Side-chain variants of a minibinder against a phage tail assembly chaperone

The site on the Pseudomonadota phage tail assembly chaperone protein (E, or 41 or 14) posed a problem of mixed chemistry. Hydrophobic side chains lay among charged ones across helices, strands and loops, so a binder had to cover the former without stranding the latter away from water. Every structure and binding effect described here was predicted by computation, not measured.

Target sequence: MTETFKLTSPLKTHDGVVTELKLKSPKARLMIKHGDPFTIRPVKNAKGETESYEYIYNNSAMVQFAADMTGVDELILEDLSVTDFTRLRGAITNVILGLVPDKNPSEQPGI

Starting 72-residue minibinder: NDDEFSEEEEQQAARRFIQNIHRQFKEIVRLARADGMLGFARRVERIKDQNMVAMFEYFGLPEEFLEILMAQ

Predicted structure:
Amino acid sequence: MTETFKLTSPLKTHDGVVTELKLKSPKARLMIKHGDPFTIRPVKNAKGETESYEYIYNNSAMVQFAADMTGVDELILEDLSVTDFTRLRGAITNVILGLVPDKNPSEQPGI
Amino acid sequence: NDDEFSEEEEQQAARRFIQNIHRQFKEIVRLARADGMLGFARRVERIKDQNMVAMFEYFGLPEEFLEILMAQ
Repeated sequence: MTETFKLTSPLKTHDGVVTELKLKSPKARLMIKHGDPFTIRPVKNAKGETESYEYIYNNSAMVQFAADMTGVDELILEDLSVTDFTRLRGAITNVILGLVPDKNPSEQPGI
Repeated sequence: NDDEFSEEEEQQAARRFIQNIHRQFKEIVRLARADGMLGFARRVERIKDQNMVAMFEYFGLPEEFLEILMAQ
């Protein structure tokens, strides 16, 4: 599976300036080489109740996942804007978790 | 280099990651239920089940491992 990821700020690469990246599916070997890209933990509200959860990212591993998935060198990806890195990290997470909040119609009808 | 990891080693790494995510979602569901957040708990449980299937597909893991994991 390959997804197109559009940048909000152009990225200078060795092959020129790009405004989008193509994301392919990651290989499991990346976790052996660089560690797991994220974990998930509960988040408690002010009353101590568990009402949400959050991702705890391994950003170093995420850069390596991004490099493998886009074919763009990791040093170039480190020049991404903070906004685009955060967006790319989320896109990678969605690919790993199976892409589809909207395949759960009882929780996201019509979105 | 790329050839230093056998298919079995890659499958085990993917399986371990997926088992960790599964355990973390299960714990979130358990805590949410204990706190009376039943709607949230149901939503997380659905996300957990959907993500497990999708992750097995993306990492190319044998379906029998999915059945074992989901029975836990």

Each mutant was made from, and compared with, the best design so far, called the parent.

The predicted binding outcome for A54V, in the binder's second helix, was a wash. Valine rested on target G98 as alanine had, and its extra methyl groups found no new partner.

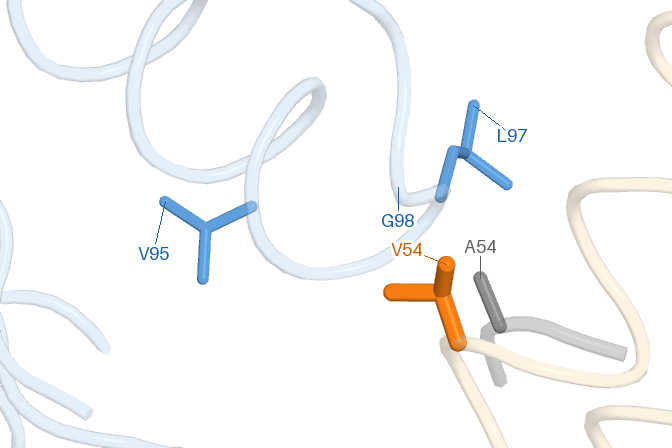
A54V beside target V95, L97 and G98, with the old side chain gray, the new one orange and target residues blue. In every panel, a dashed line is a polar contact in that particular model; the text goes by what most predictions agree on, which may be fewer bonds.

The F5Q mutant's affinity was estimated to be lower than the parent's. In the binder's N-terminal loop, phenylalanine had lain against target R29, I32 and K33, whereas glutamine made no lasting contact. A polar amide was probably a poor match for isoleucine and the hydrocarbon stems of the two basic residues.

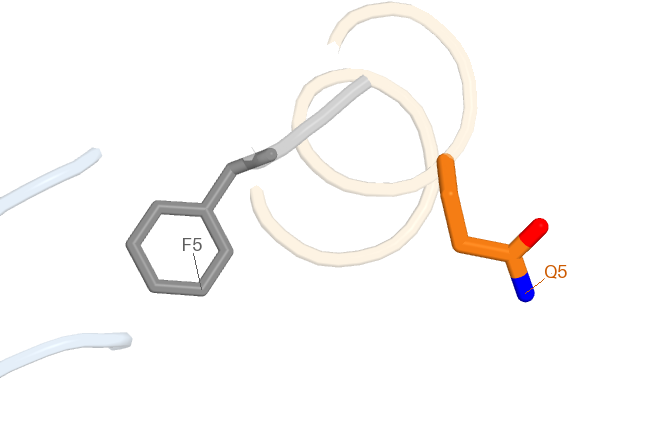
F5Q, with the old binder laid onto the new pose and no target residue near enough to draw.

With F5W, the binder was expected to bind about equally well. Tryptophan also lost the contacts with target R29, I32 and K33, so that loss alone could not explain the glutamine result. New packing of binder E10 and A13 on target K27 and A28 may have compensated. F5 was retained.

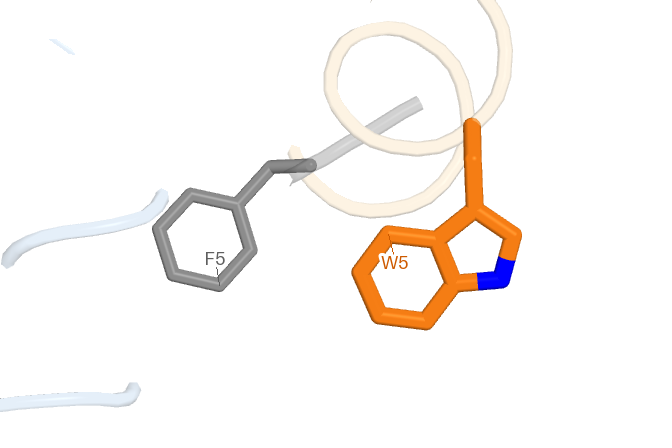
F5W, with the old binder superimposed on the new pose and no target residue within drawing range.

For R46Q, in the second helix, the computed outcome was a gain. Arginine had hydrogen-bonded to target S106, while glutamine had no steady partner, so the local contacts did not explain the improvement. Elsewhere, binder I28 gained packing on target I40 and binder A32 on target T50, suggesting an indirect effect. R46Q was carried forward.

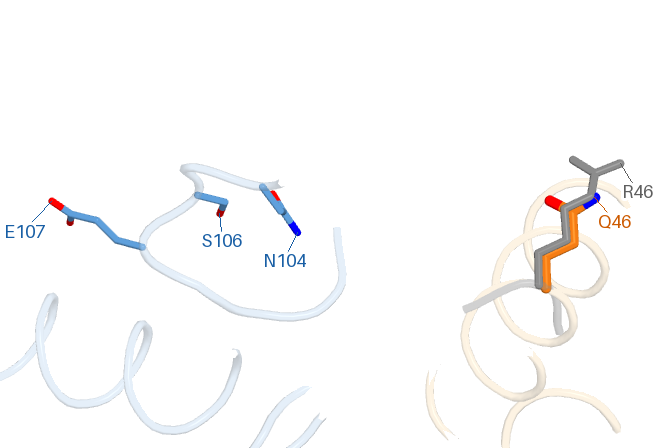
R46Q with target N104, S106 and E107.

The affinity of I28M, in the first helix, was estimated to be far lower than the parent's. Methionine touched the same target residues as isoleucine: I40, R41, P42 and Y53. However, binder I21 lost contact with target I40, and binder Q24 lost both its packing on target T39 and its hydrogen bond to the I40 backbone. The longer side chain may have fitted poorly against the target strand, although these contact changes need not account for so large a drop.

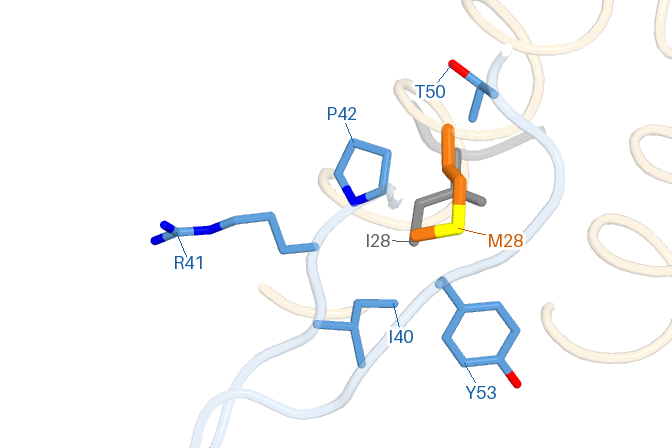
I28M among target I40, R41, P42, T50 and Y53.

A binder carrying D35S, at the end of the first helix, was predicted to bind as well as the parent. Serine kept the contact with target E49 and the hydrogen bond to the target T50 backbone, but gave up aspartate's other bond to T50 and its salt bridge with target K44. Such polar pairs may repay little more than the cost of shedding water. The I21 and Q24 contacts lost in I28M disappeared here too, so they alone were unlikely to explain that mutant's decline.

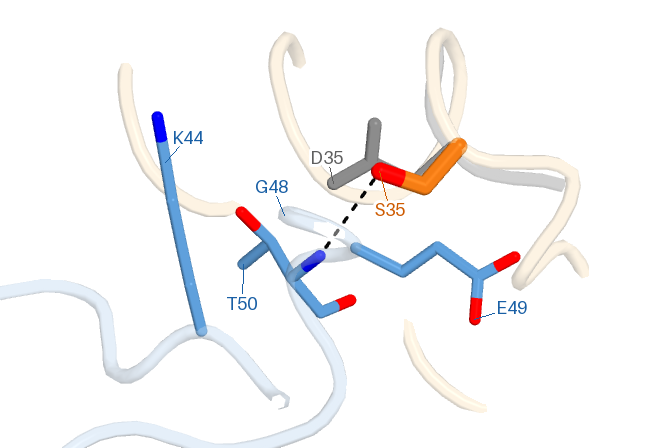
D35S with target K44, G48, E49 and T50.

The modelled outcome for A32Q, in the first helix, was a large loss. Alanine had sat against target T50, but the mutant could not be placed reliably on the target, leaving no contacts to interpret. One plausible reading was that the position had room only for a small side chain.

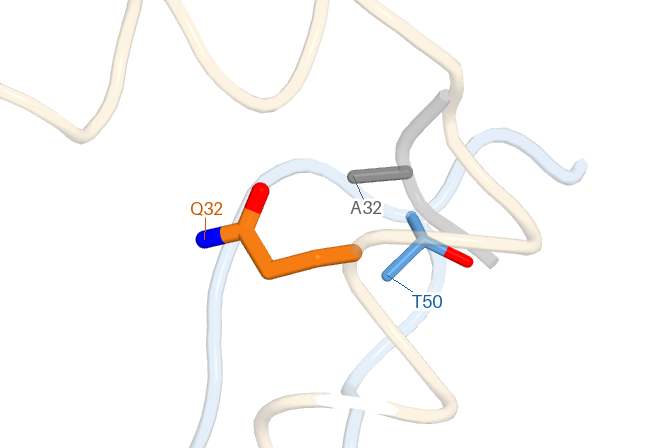
A32Q near target T50, with the mutant laid onto the parent's pose.

The estimated affinity of V44S, in the second helix, was close to the parent's. Valine had packed against target Y53, which serine only grazed. Binder F25, I28 and F40 also met that tyrosine, perhaps making the valine dispensable, and binder N20 gained a hydrogen bond to target T39.

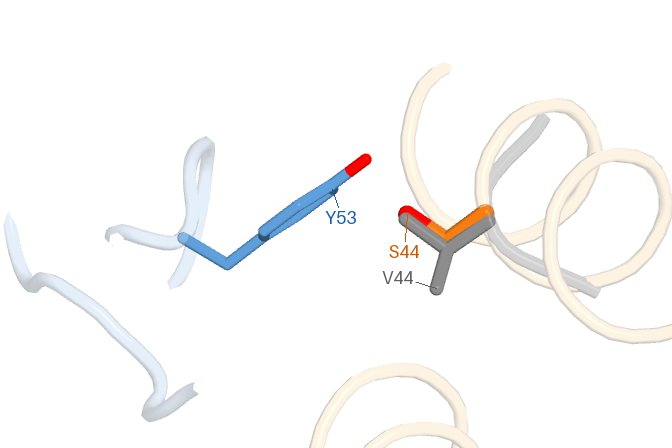
V44S beside target Y53.

With N51S, also in the second helix, the binder was expected to bind better. Asparagine had only brushed target L97 and L99, whereas serine packed against L97 and hydrogen-bonded to its backbone. The shorter side chain may have allowed a closer approach while satisfying a main-chain polar group in a hydrophobic patch. Consistent with this, binder I47 now reached target L99. N51S joined R46Q in the parent.

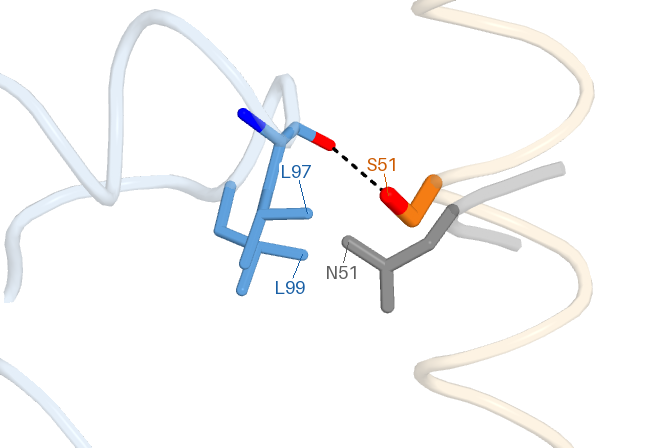
N51S with target L97 and L99.

F59D, further along the second helix, gave a predicted loss in binding. Phenylalanine had covered target A28 and M31, and aspartate held no stable contact. A short, charged side chain was probably unsuited to this nonpolar surface, and a new salt bridge between binder D3 and target K33 did not make up the difference.

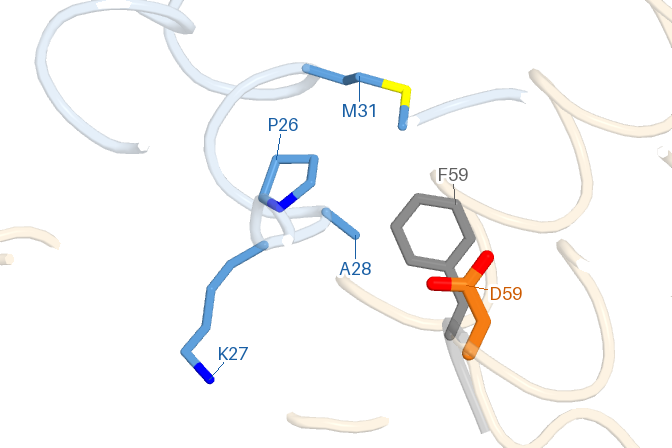
F59D near target P26, K27, A28 and M31.

The affinity of the neighbouring mutant Y58L was estimated to be higher than the parent's. Leucine contacted target S25, P26 and I96, just as tyrosine had, so the partners alone gave no explanation. It may have fitted more easily, with no hydroxyl to accommodate, and binder E10 also gained a hydrogen bond to the backbone of target R29. Y58L was carried forward.

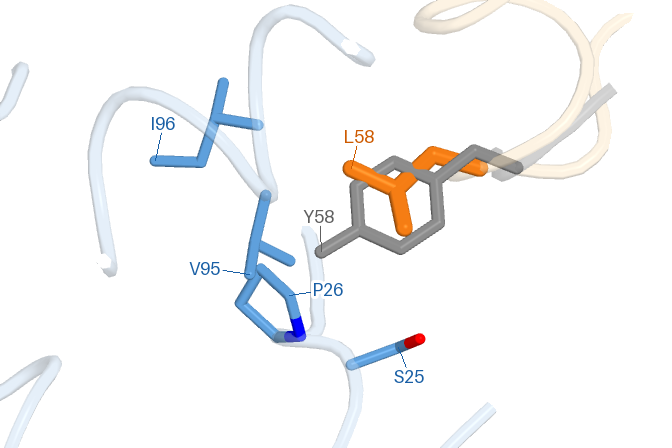
Y58L among target S25, P26, V95 and I96.

With M37Y, in the loop between the helices, the binder was predicted to bind about equally well. Tyrosine kept methionine's packing on target E49 and E51, reached target T50, and hydrogen-bonded to target N45 and E49. These additions may have been offset, since binder D35 lost its salt bridge with target K44 and a hydrogen bond to target T50, which also lost contact with binder F40.

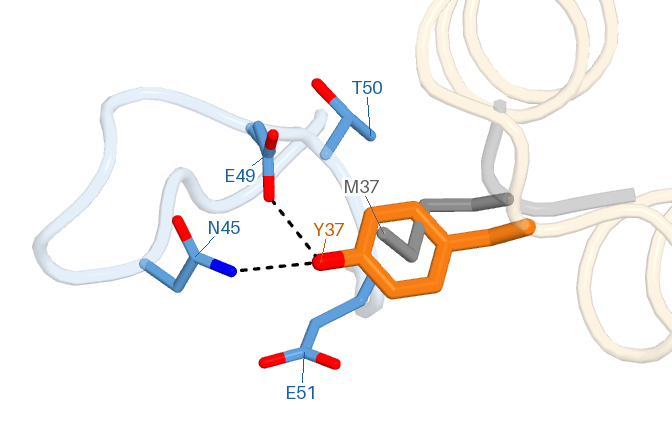
M37Y with target N45, E49, T50 and E51.

The computed outcome for R43Y, in the second helix, was neither a gain nor a loss. Neither side chain engaged the target steadily, which suggested that the position lay outside the working interface.

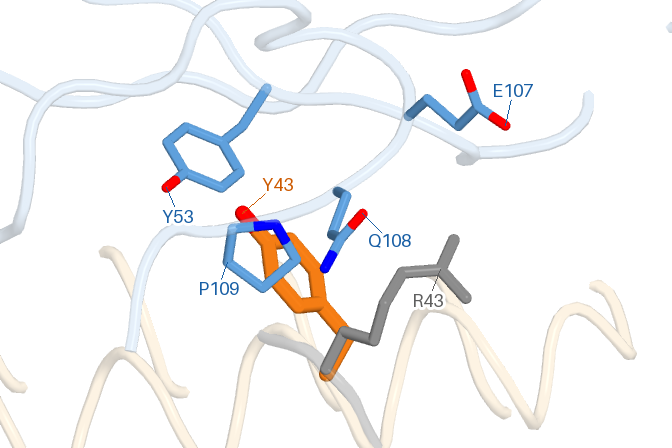
R43Y with target Y53, E107, Q108 and P109.

The M37K mutant's estimated affinity was similar to the parent's. Lysine preserved the packing on target E49 and E51 and added salt bridges to both. As with tyrosine, however, binder D35 lost its bridge to target K44 and a hydrogen bond to target T50, so one set of polar interactions apparently replaced another.

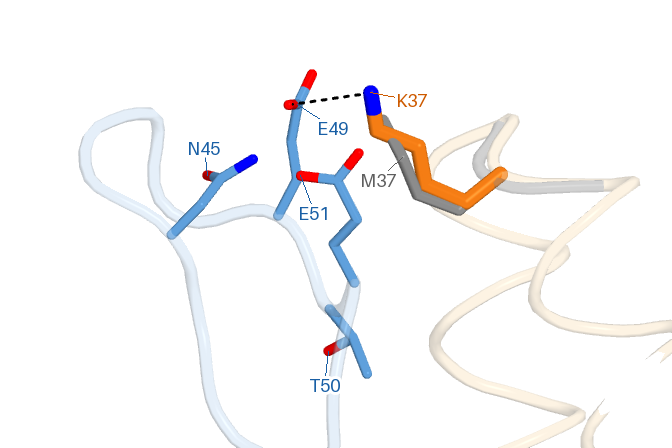
M37K beside target N45, E49, T50 and E51.

A binder carrying A54F was expected to bind about as well as the parent. Alanine in this parent made only glancing contact with target L97 and G98, while phenylalanine lay against both and against target I96. Binder L58 parted from target S25, however, and binder D2 lost a backbone hydrogen bond to target R29. As with valine, added bulk brought no evident benefit.

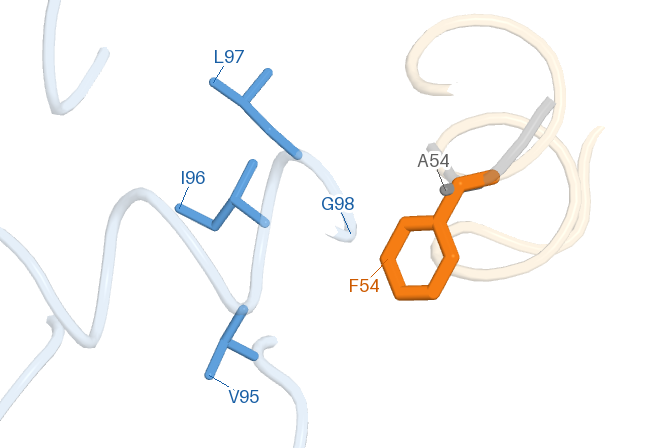
A54F with target V95, I96, L97 and G98.

The predicted outcome for D35S, repeated on the updated parent, was again a wash. Serine once more held target E49 and the T50 backbone while losing the other T50 bond and the bridge to target K44. Binder I21 and Q24 lost the same contacts as before, and binder N20 gained a hydrogen bond to target T39. D35 was retained.

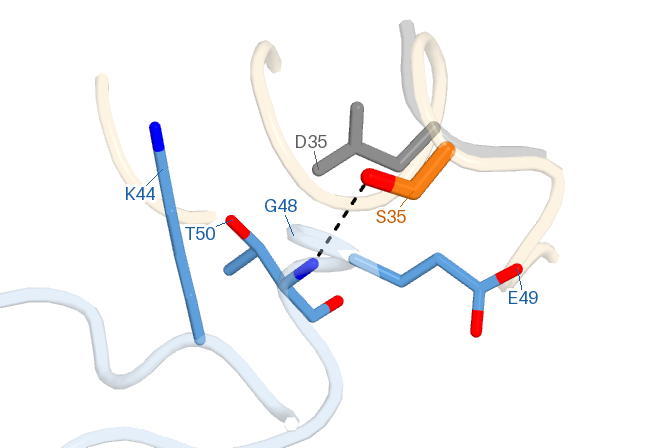
D35S beside target K44, G48, E49 and T50.

The best design overall combined R46Q, N51S and Y58L. It ranked far above the start in predicted binding, and its interface was modelled with confidence.

Final sequence: NDDEFSEEEEQQAARRFIQNIHRQFKEIVRLARADGMLGFARRVEQIKDQSMVAMFELFGLPEEFLEILMAQ

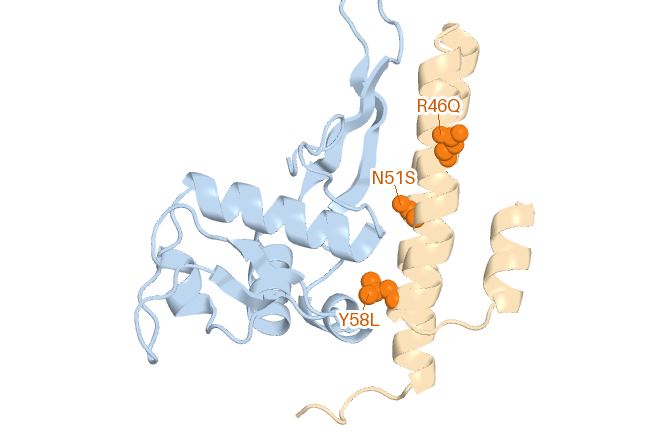
The final complex, with the target pale blue, the binder pale orange and side chains differing from the start as orange spheres.

Taken together, the predictions favored a binder that covered two hydrophobic regions. Binder I21, F25, I28 and F40 lay on the target strands around F38, I40 and Y53, while binder F17, M55, L58 and F59 covered the patch around target P26, A28, M31 and I96. Among the tested positions, the preferences were an aromatic residue at 5, isoleucine over methionine at 28, a small residue at 32, glutamine over arginine at 46, a short hydrogen-bonding side chain at 51, leucine over tyrosine at 58 and a hydrophobic ring at 59. Binder positions 35, 37, 43, 44 and 54 tolerated the substitutions tried, and extra contacts at 37 or 54 did not raise computed affinity. The predictions argued against glutamine at 5, negative charge at 59 and, most strongly, longer side chains at 28 and 32.